A helix that mixes oily and charged side chains poses a chemical problem: a binder must cover the nonpolar surface without stranding polar groups away from water. The BolA protein from Chytridiomycetes offers such a helix, with a loop and a strand beside it, and the binder here is a nanobody. Every structure and outcome below comes from computation, and nothing has been measured.

Target sequence: MPGPMYSRIEEKLRTALQPTTLEIVDDSAKHKGHAAMRGVTGGETHFRVTAVSPKFEGKPAVQRHKLVYEILDQELKNGLHALSITAKTPAEYQKLQGS

Starting nanobody: QVQLVESGGGLVQPGGSLRLSCAASGSNSNYFADGWYRQAPGKQRELVAHIIFGKYPKYADSVKGRFTISRDNAKNTVYLQMNSLKPEDTAVYYCNEGYLSGYGGEPPDPGVESSWGQGTQVTVSS

Numbering is sequential along each chain, with no antibody scheme. At the outset, the nanobody's CDR2 loop lies against the target helix around Y69, CDR1 reaches target V62, and CDR3 meets target H65 and the strand around L83. Each variant is made from, and compared with, the working design, meaning the best so far. Substitutions are always in the nanobody.

I52->K, in CDR2, is predicted to impair binding severely. The isoleucine rests against target Y69, whereas with lysine no reliable placement of the nanobody emerges. A charge is probably costly in this nonpolar contact.

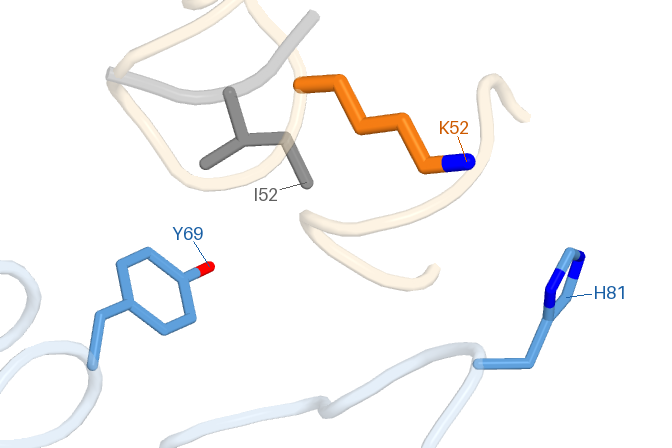
I52->K near target Y69 and H81, with the old side chain gray, the new one orange and target residues blue. In every panel, a dashed line is a polar contact in that particular model; a bond that most other predictions lack is treated as absent in the text.

N30->G + I52->L + Y56->F, spanning CDR1 and CDR2, is expected to be a much weaker binder. Beforehand, N30 grazes target V62, I52 meets target Y69, and Y56 hydrogen-bonds to target D73. Afterward the binding mode is uncertain. Added flexibility, altered branching and a missing hydroxyl arrive together, so none can be singled out.

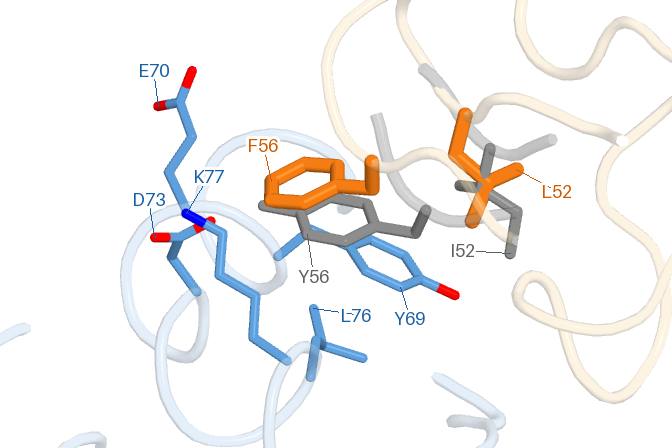
Y56->F and I52->L with target Y69, E70, D73, L76 and K77.

For Y56->A, the predicted effect is strongly negative. Besides its hydrogen bond, this CDR2 tyrosine lies across target Y69, D73, L76 and K77. A methyl group cannot cover that stretch of helix, which may be why the variant has no well-defined fit.

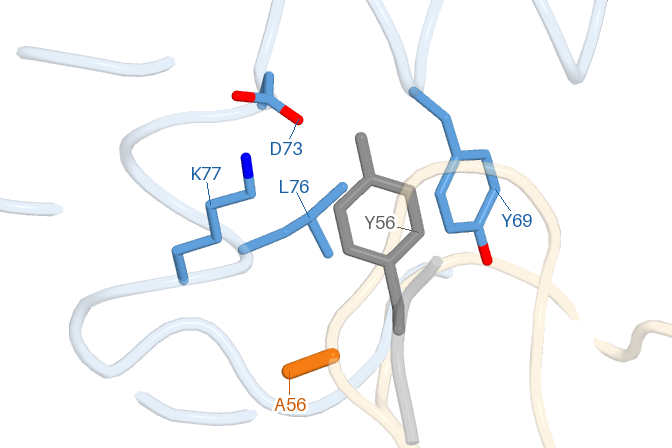
Y56->A, overlaid on the earlier pose, with target Y69, D73, L76 and K77.

Y103->P, in CDR3, is favored by the calculation and enters the working design. The tyrosine hydrogen-bonds to target D27 and leans on H46, A82, L83 and S84; proline makes no consistent contact, and the nanobody shifts. The contacts do not explain the gain, though proline's restricted backbone might favor a useful loop shape.

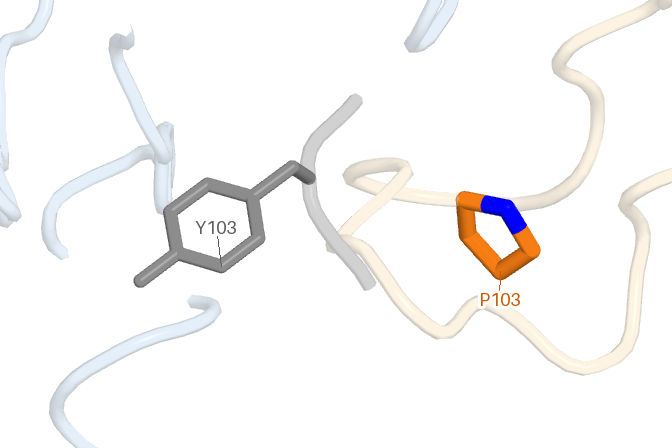
Y103->P, with the old binder overlaid on the new pose.

The calculation strongly disfavors K58->L in CDR2. The lysine lies against target H81 and hydrogen-bonds to its backbone. Leucine keeps the packing, but its side chain cannot donate that bond, and the nanobody binds in a different arrangement. The target loop seems to prefer a neighbor with a polar tip.

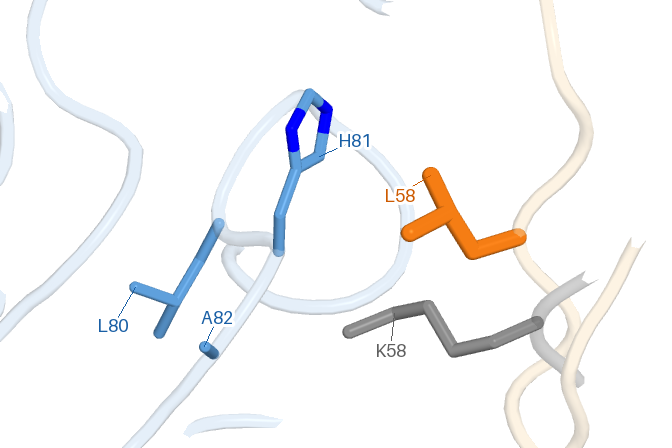
K58->L beside target L80, H81 and A82.

F32->I + L100->R + P103->L has a large negative predicted effect. In CDR1, position 32 trades target H65 for V62. In CDR3, L100's packing against target V62 and H65 dwindles to an arginine brushing H65, while L103 only skims target L83 and I85. The nanobody moves, and its F53 loses target V62. Poorer nonpolar coverage is a plausible cause, but no substitution is isolated.

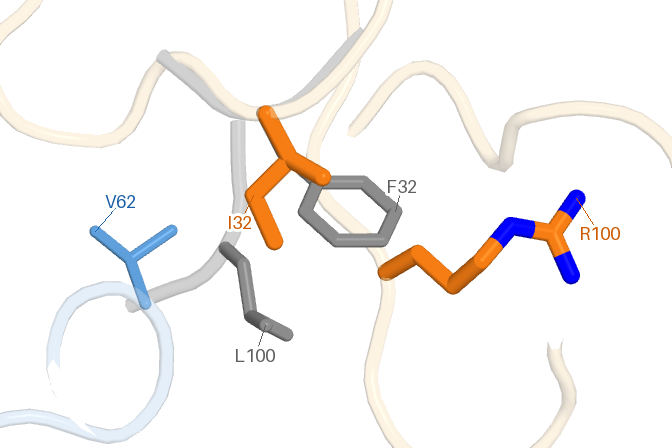
L100->R and F32->I near target V62, with the old binder overlaid on the new pose.

Y31->K + G98->L + G104->S is predicted to improve binding, and all three are carried forward. Position 31 in CDR1 still grazes target V62, and position 98 in CDR3 still lacks a steady partner. Position 104 swaps a light touch on target R64 for light touches on L83, S84 and I85. The nanobody also shifts, bringing its F32 against target Y69. That aromatic contact may account for the gain, though it cannot be traced to one substitution.

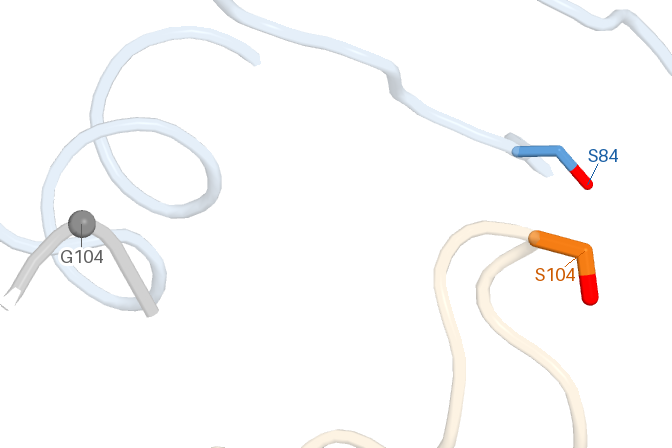
G104->S near target S84, with the old binder overlaid on the new pose.

With I52->N, the nanobody is expected to be a far weaker binder. Isoleucine's contact with target Y69 gives way to an unresolved binding mode. Asparagine is similar in size and uncharged, which suggests that polarity is unwelcome here even without a charge.

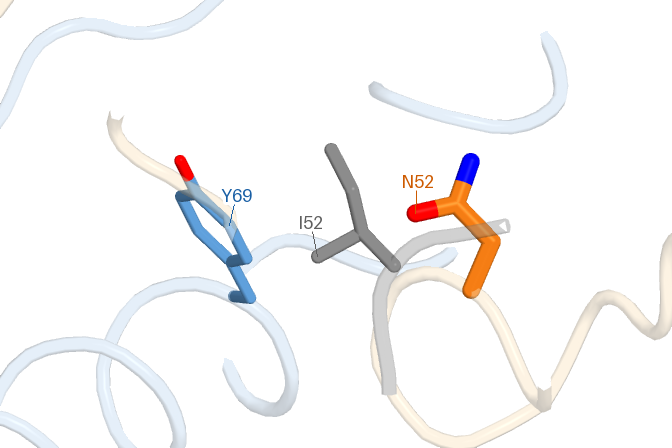
I52->N beside target Y69.

Y56->S is predicted to impair binding greatly. Tyrosine covers target Y69, D73 and L76 and hydrogen-bonds to D73, while the serine variant cannot be placed with confidence. Serine has a hydroxyl too, but presumably lacks both the reach and the surface that the ring provides.

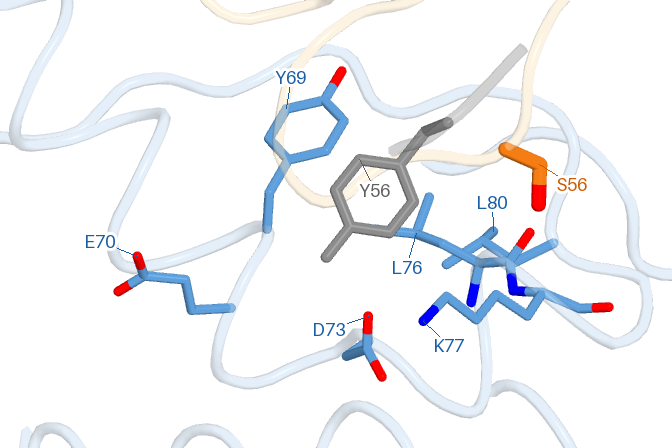
Y56->S, overlaid on the earlier pose, with target residues including Y69, D73 and L76.

S104->A, in CDR3, leaves predicted binding about the same, so serine stays. Its glancing contacts along the target strand become firmer packing of alanine against I85, and binder K58 regains its hydrogen bond to the target H81 backbone. The serine hydroxyl appears dispensable.

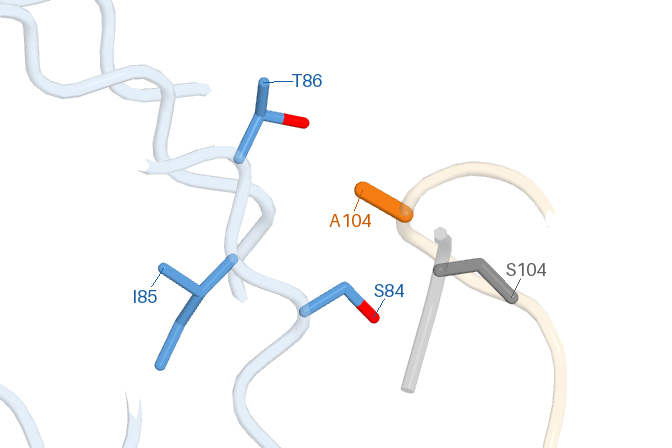
S104->A beside target S84, I85 and T86.

F53->I, in CDR2, is heavily disfavored by the calculation. Phenylalanine spreads over target V62, H65, K66 and Y69, whereas isoleucine reaches only Y69 and the nanobody shifts. Both are hydrophobic, so the ring's ability to span neighboring helical turns is probably what matters.

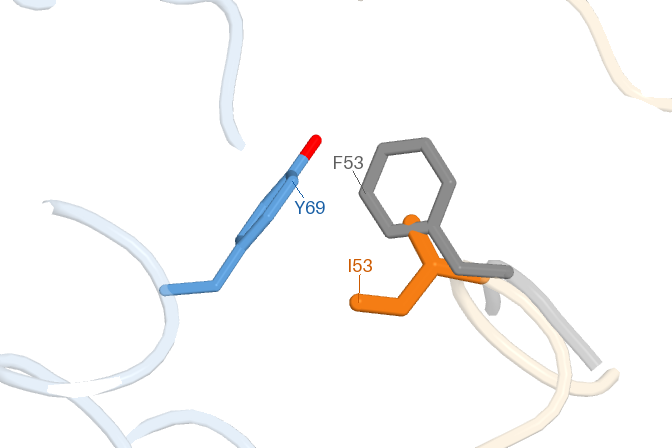
F53->I near target Y69, with the old binder overlaid on the new pose.

Y56->A, now made in the current working design, again has a strongly negative predicted effect. Without the ring on target Y69, D73 and L76 or the bond to D73, no dependable arrangement is found. The substitutions adopted in CDR1 and CDR3 apparently do not relieve the dependence on this position.

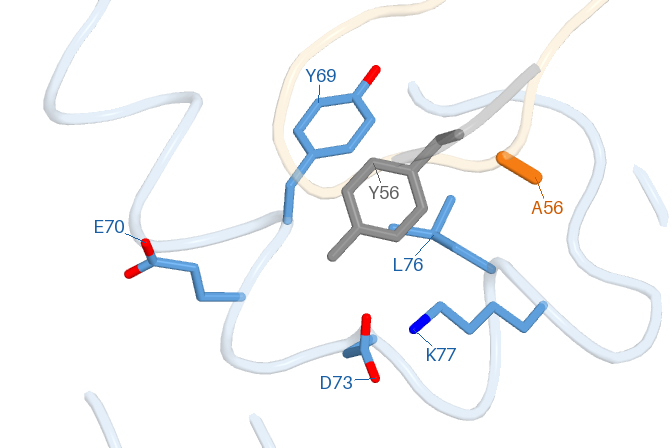
Y56->A, overlaid on the earlier pose, with target Y69, E70, D73, L76 and K77.

I52->Y is expected to give a weaker binder. Tyrosine still meets target Y69, but binder F32 no longer does, perhaps because the larger ring crowds it out. The penalty is milder than for lysine or asparagine, consistent with some nonpolar contact surviving.

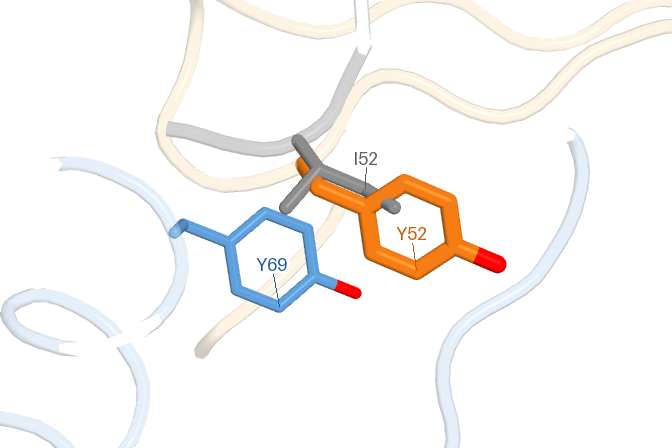
I52->Y beside target Y69.

Y56->K + L100->I + P103->T is predicted to impair binding sharply. It replaces the tyrosine bonded to target D73, the leucine covering target A61, V62 and H65, and the proline grazing target I85. The resulting complex is too uncertain to assign contacts. Earlier variants make the loss of Y56 a suspect, but the CDR3 changes may contribute.

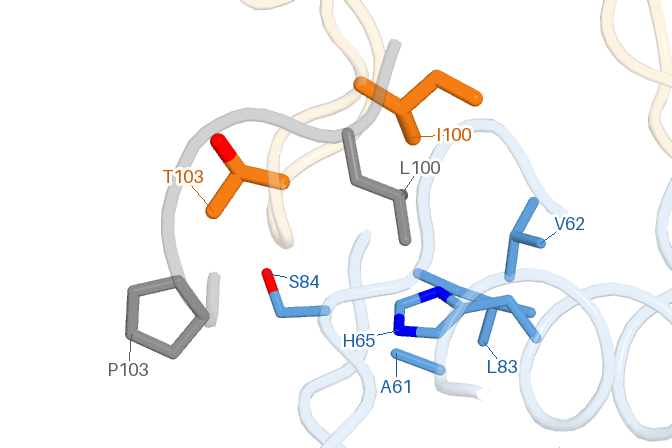
L100->I and P103->T, overlaid on the earlier pose, with target A61, V62, H65, L83 and S84.

S29->T + Y56->R + L100->D is also strongly disfavored by the calculation. S29 in CDR1 only brushes target V62 and Q63, whereas Y56 and L100 sit firmly on the helix. The variant has no clear binding mode. Putting charges at both packing positions is a likely cause, though their effects cannot be separated.

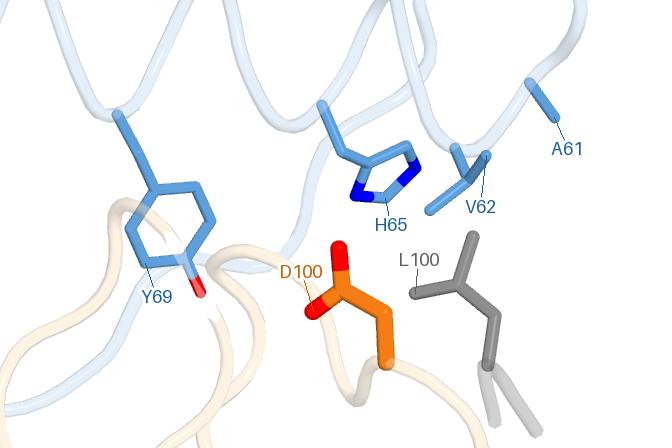
L100->D, overlaid on the earlier pose, with target A61, V62, H65 and Y69.

For D34->E + L98->N + P103->Y, the predicted effect is roughly neutral, and the working design stands. Position 34 in CDR1 and position 98 in CDR3 have no lasting target contact before or after. Y103 settles against target K59 and P60, in place of proline's light touch on I85, while binder F32 loses target Y69. Gain and loss may cancel.

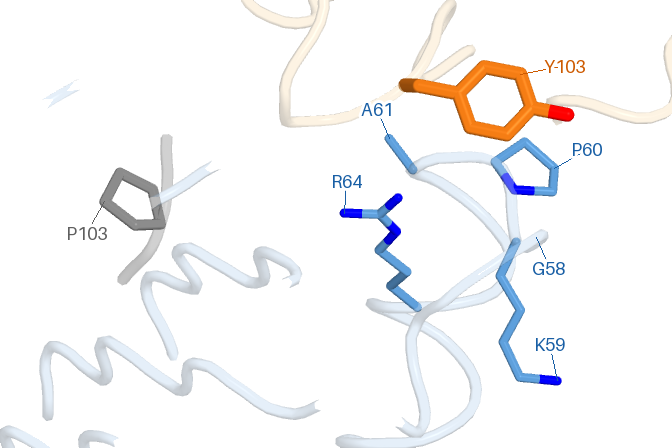
P103->Y near target K59, P60 and R64, with the old binder overlaid on the new pose.

S29->N + Y56->F + K58->R is expected to bind about as well as the working design and is not adopted. N29 makes a backbone hydrogen bond with target Q63. F56 loses the bond to target D73 but covers Y69, D73, L76 and K77. R58 stays against target H81 and hydrogen-bonds to the backbones of L76, L80 and H81. The ring at 56 may matter more than its hydroxyl, although the new bonds could be masking a cost.

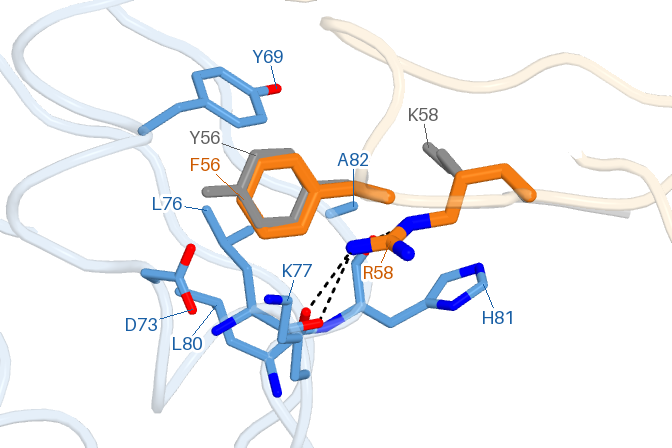
Y56->F and K58->R with target residues including Y69, D73, L76, L80 and H81.

N30->G + Y56->L + G105->P is predicted to impair binding. Position 30 still grazes target V62, P105 in CDR3 now skims target S84, and binder K58 gains a bond to the target H81 backbone. L56 keeps target Y69 and L76 but loses both packing and hydrogen bonding with D73. That loss is the most visible explanation, though glycine and proline could also alter their loops.

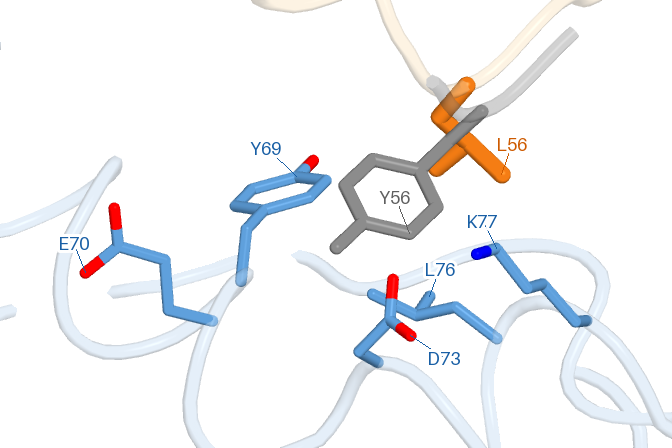
Y56->L with target Y69, E70, D73, L76 and K77.

The best design overall carries Y31->K + G98->L + Y103->P + G104->S. It is expected to be a much stronger binder than the starting nanobody, and its interface is modelled with confidence.

Final nanobody: QVQLVESGGGLVQPGGSLRLSCAASGSNSNKFADGWYRQAPGKQRELVAHIIFGKYPKYADSVKGRFTISRDNAKNTVYLQMNSLKPEDTAVYYCNELYLSGPSGEPPDPGVESSWGQGTQVTVSS

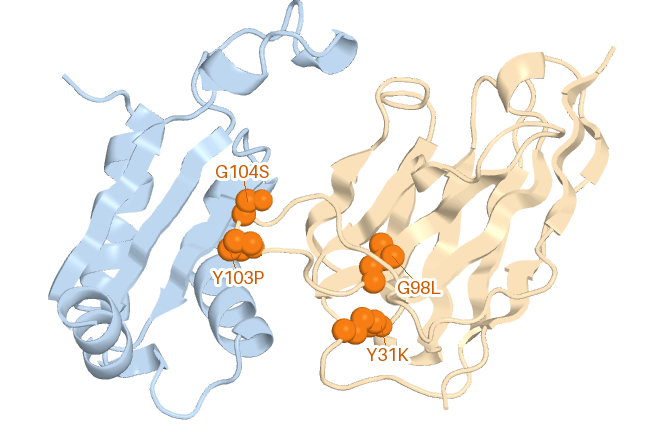
The whole final complex, with the target pale blue, the binder pale orange and side chains that differ from the start as orange spheres.

The predictions favor a binder that covers the target helix with well-fitted nonpolar and aromatic side chains, centered on target Y69. Binder F32, I52, F53 and Y56 all meet that residue, while L100 covers target A61, V62 and H65, and K58 reaches target H81. Position 52 does best with isoleucine, and position 53 with its broad aromatic ring. Position 56 favors tyrosine, with phenylalanine tolerated in one combination. Position 58 seems to need a long hydrogen-bond donor, lysine or possibly arginine. Keeping F32 and L100 is prudent, though they are changed only alongside other residues.

The calculations argue against lysine, asparagine or extra bulk at 52, loss of the ring at 53 or 56, a purely oily side chain at 58 and, less certainly, charge at 56 or 100. The predicted gains come from positions that end up with little or no direct contact, mostly in CDR3, which suggests preserving the central side chains and adjusting the loops around them.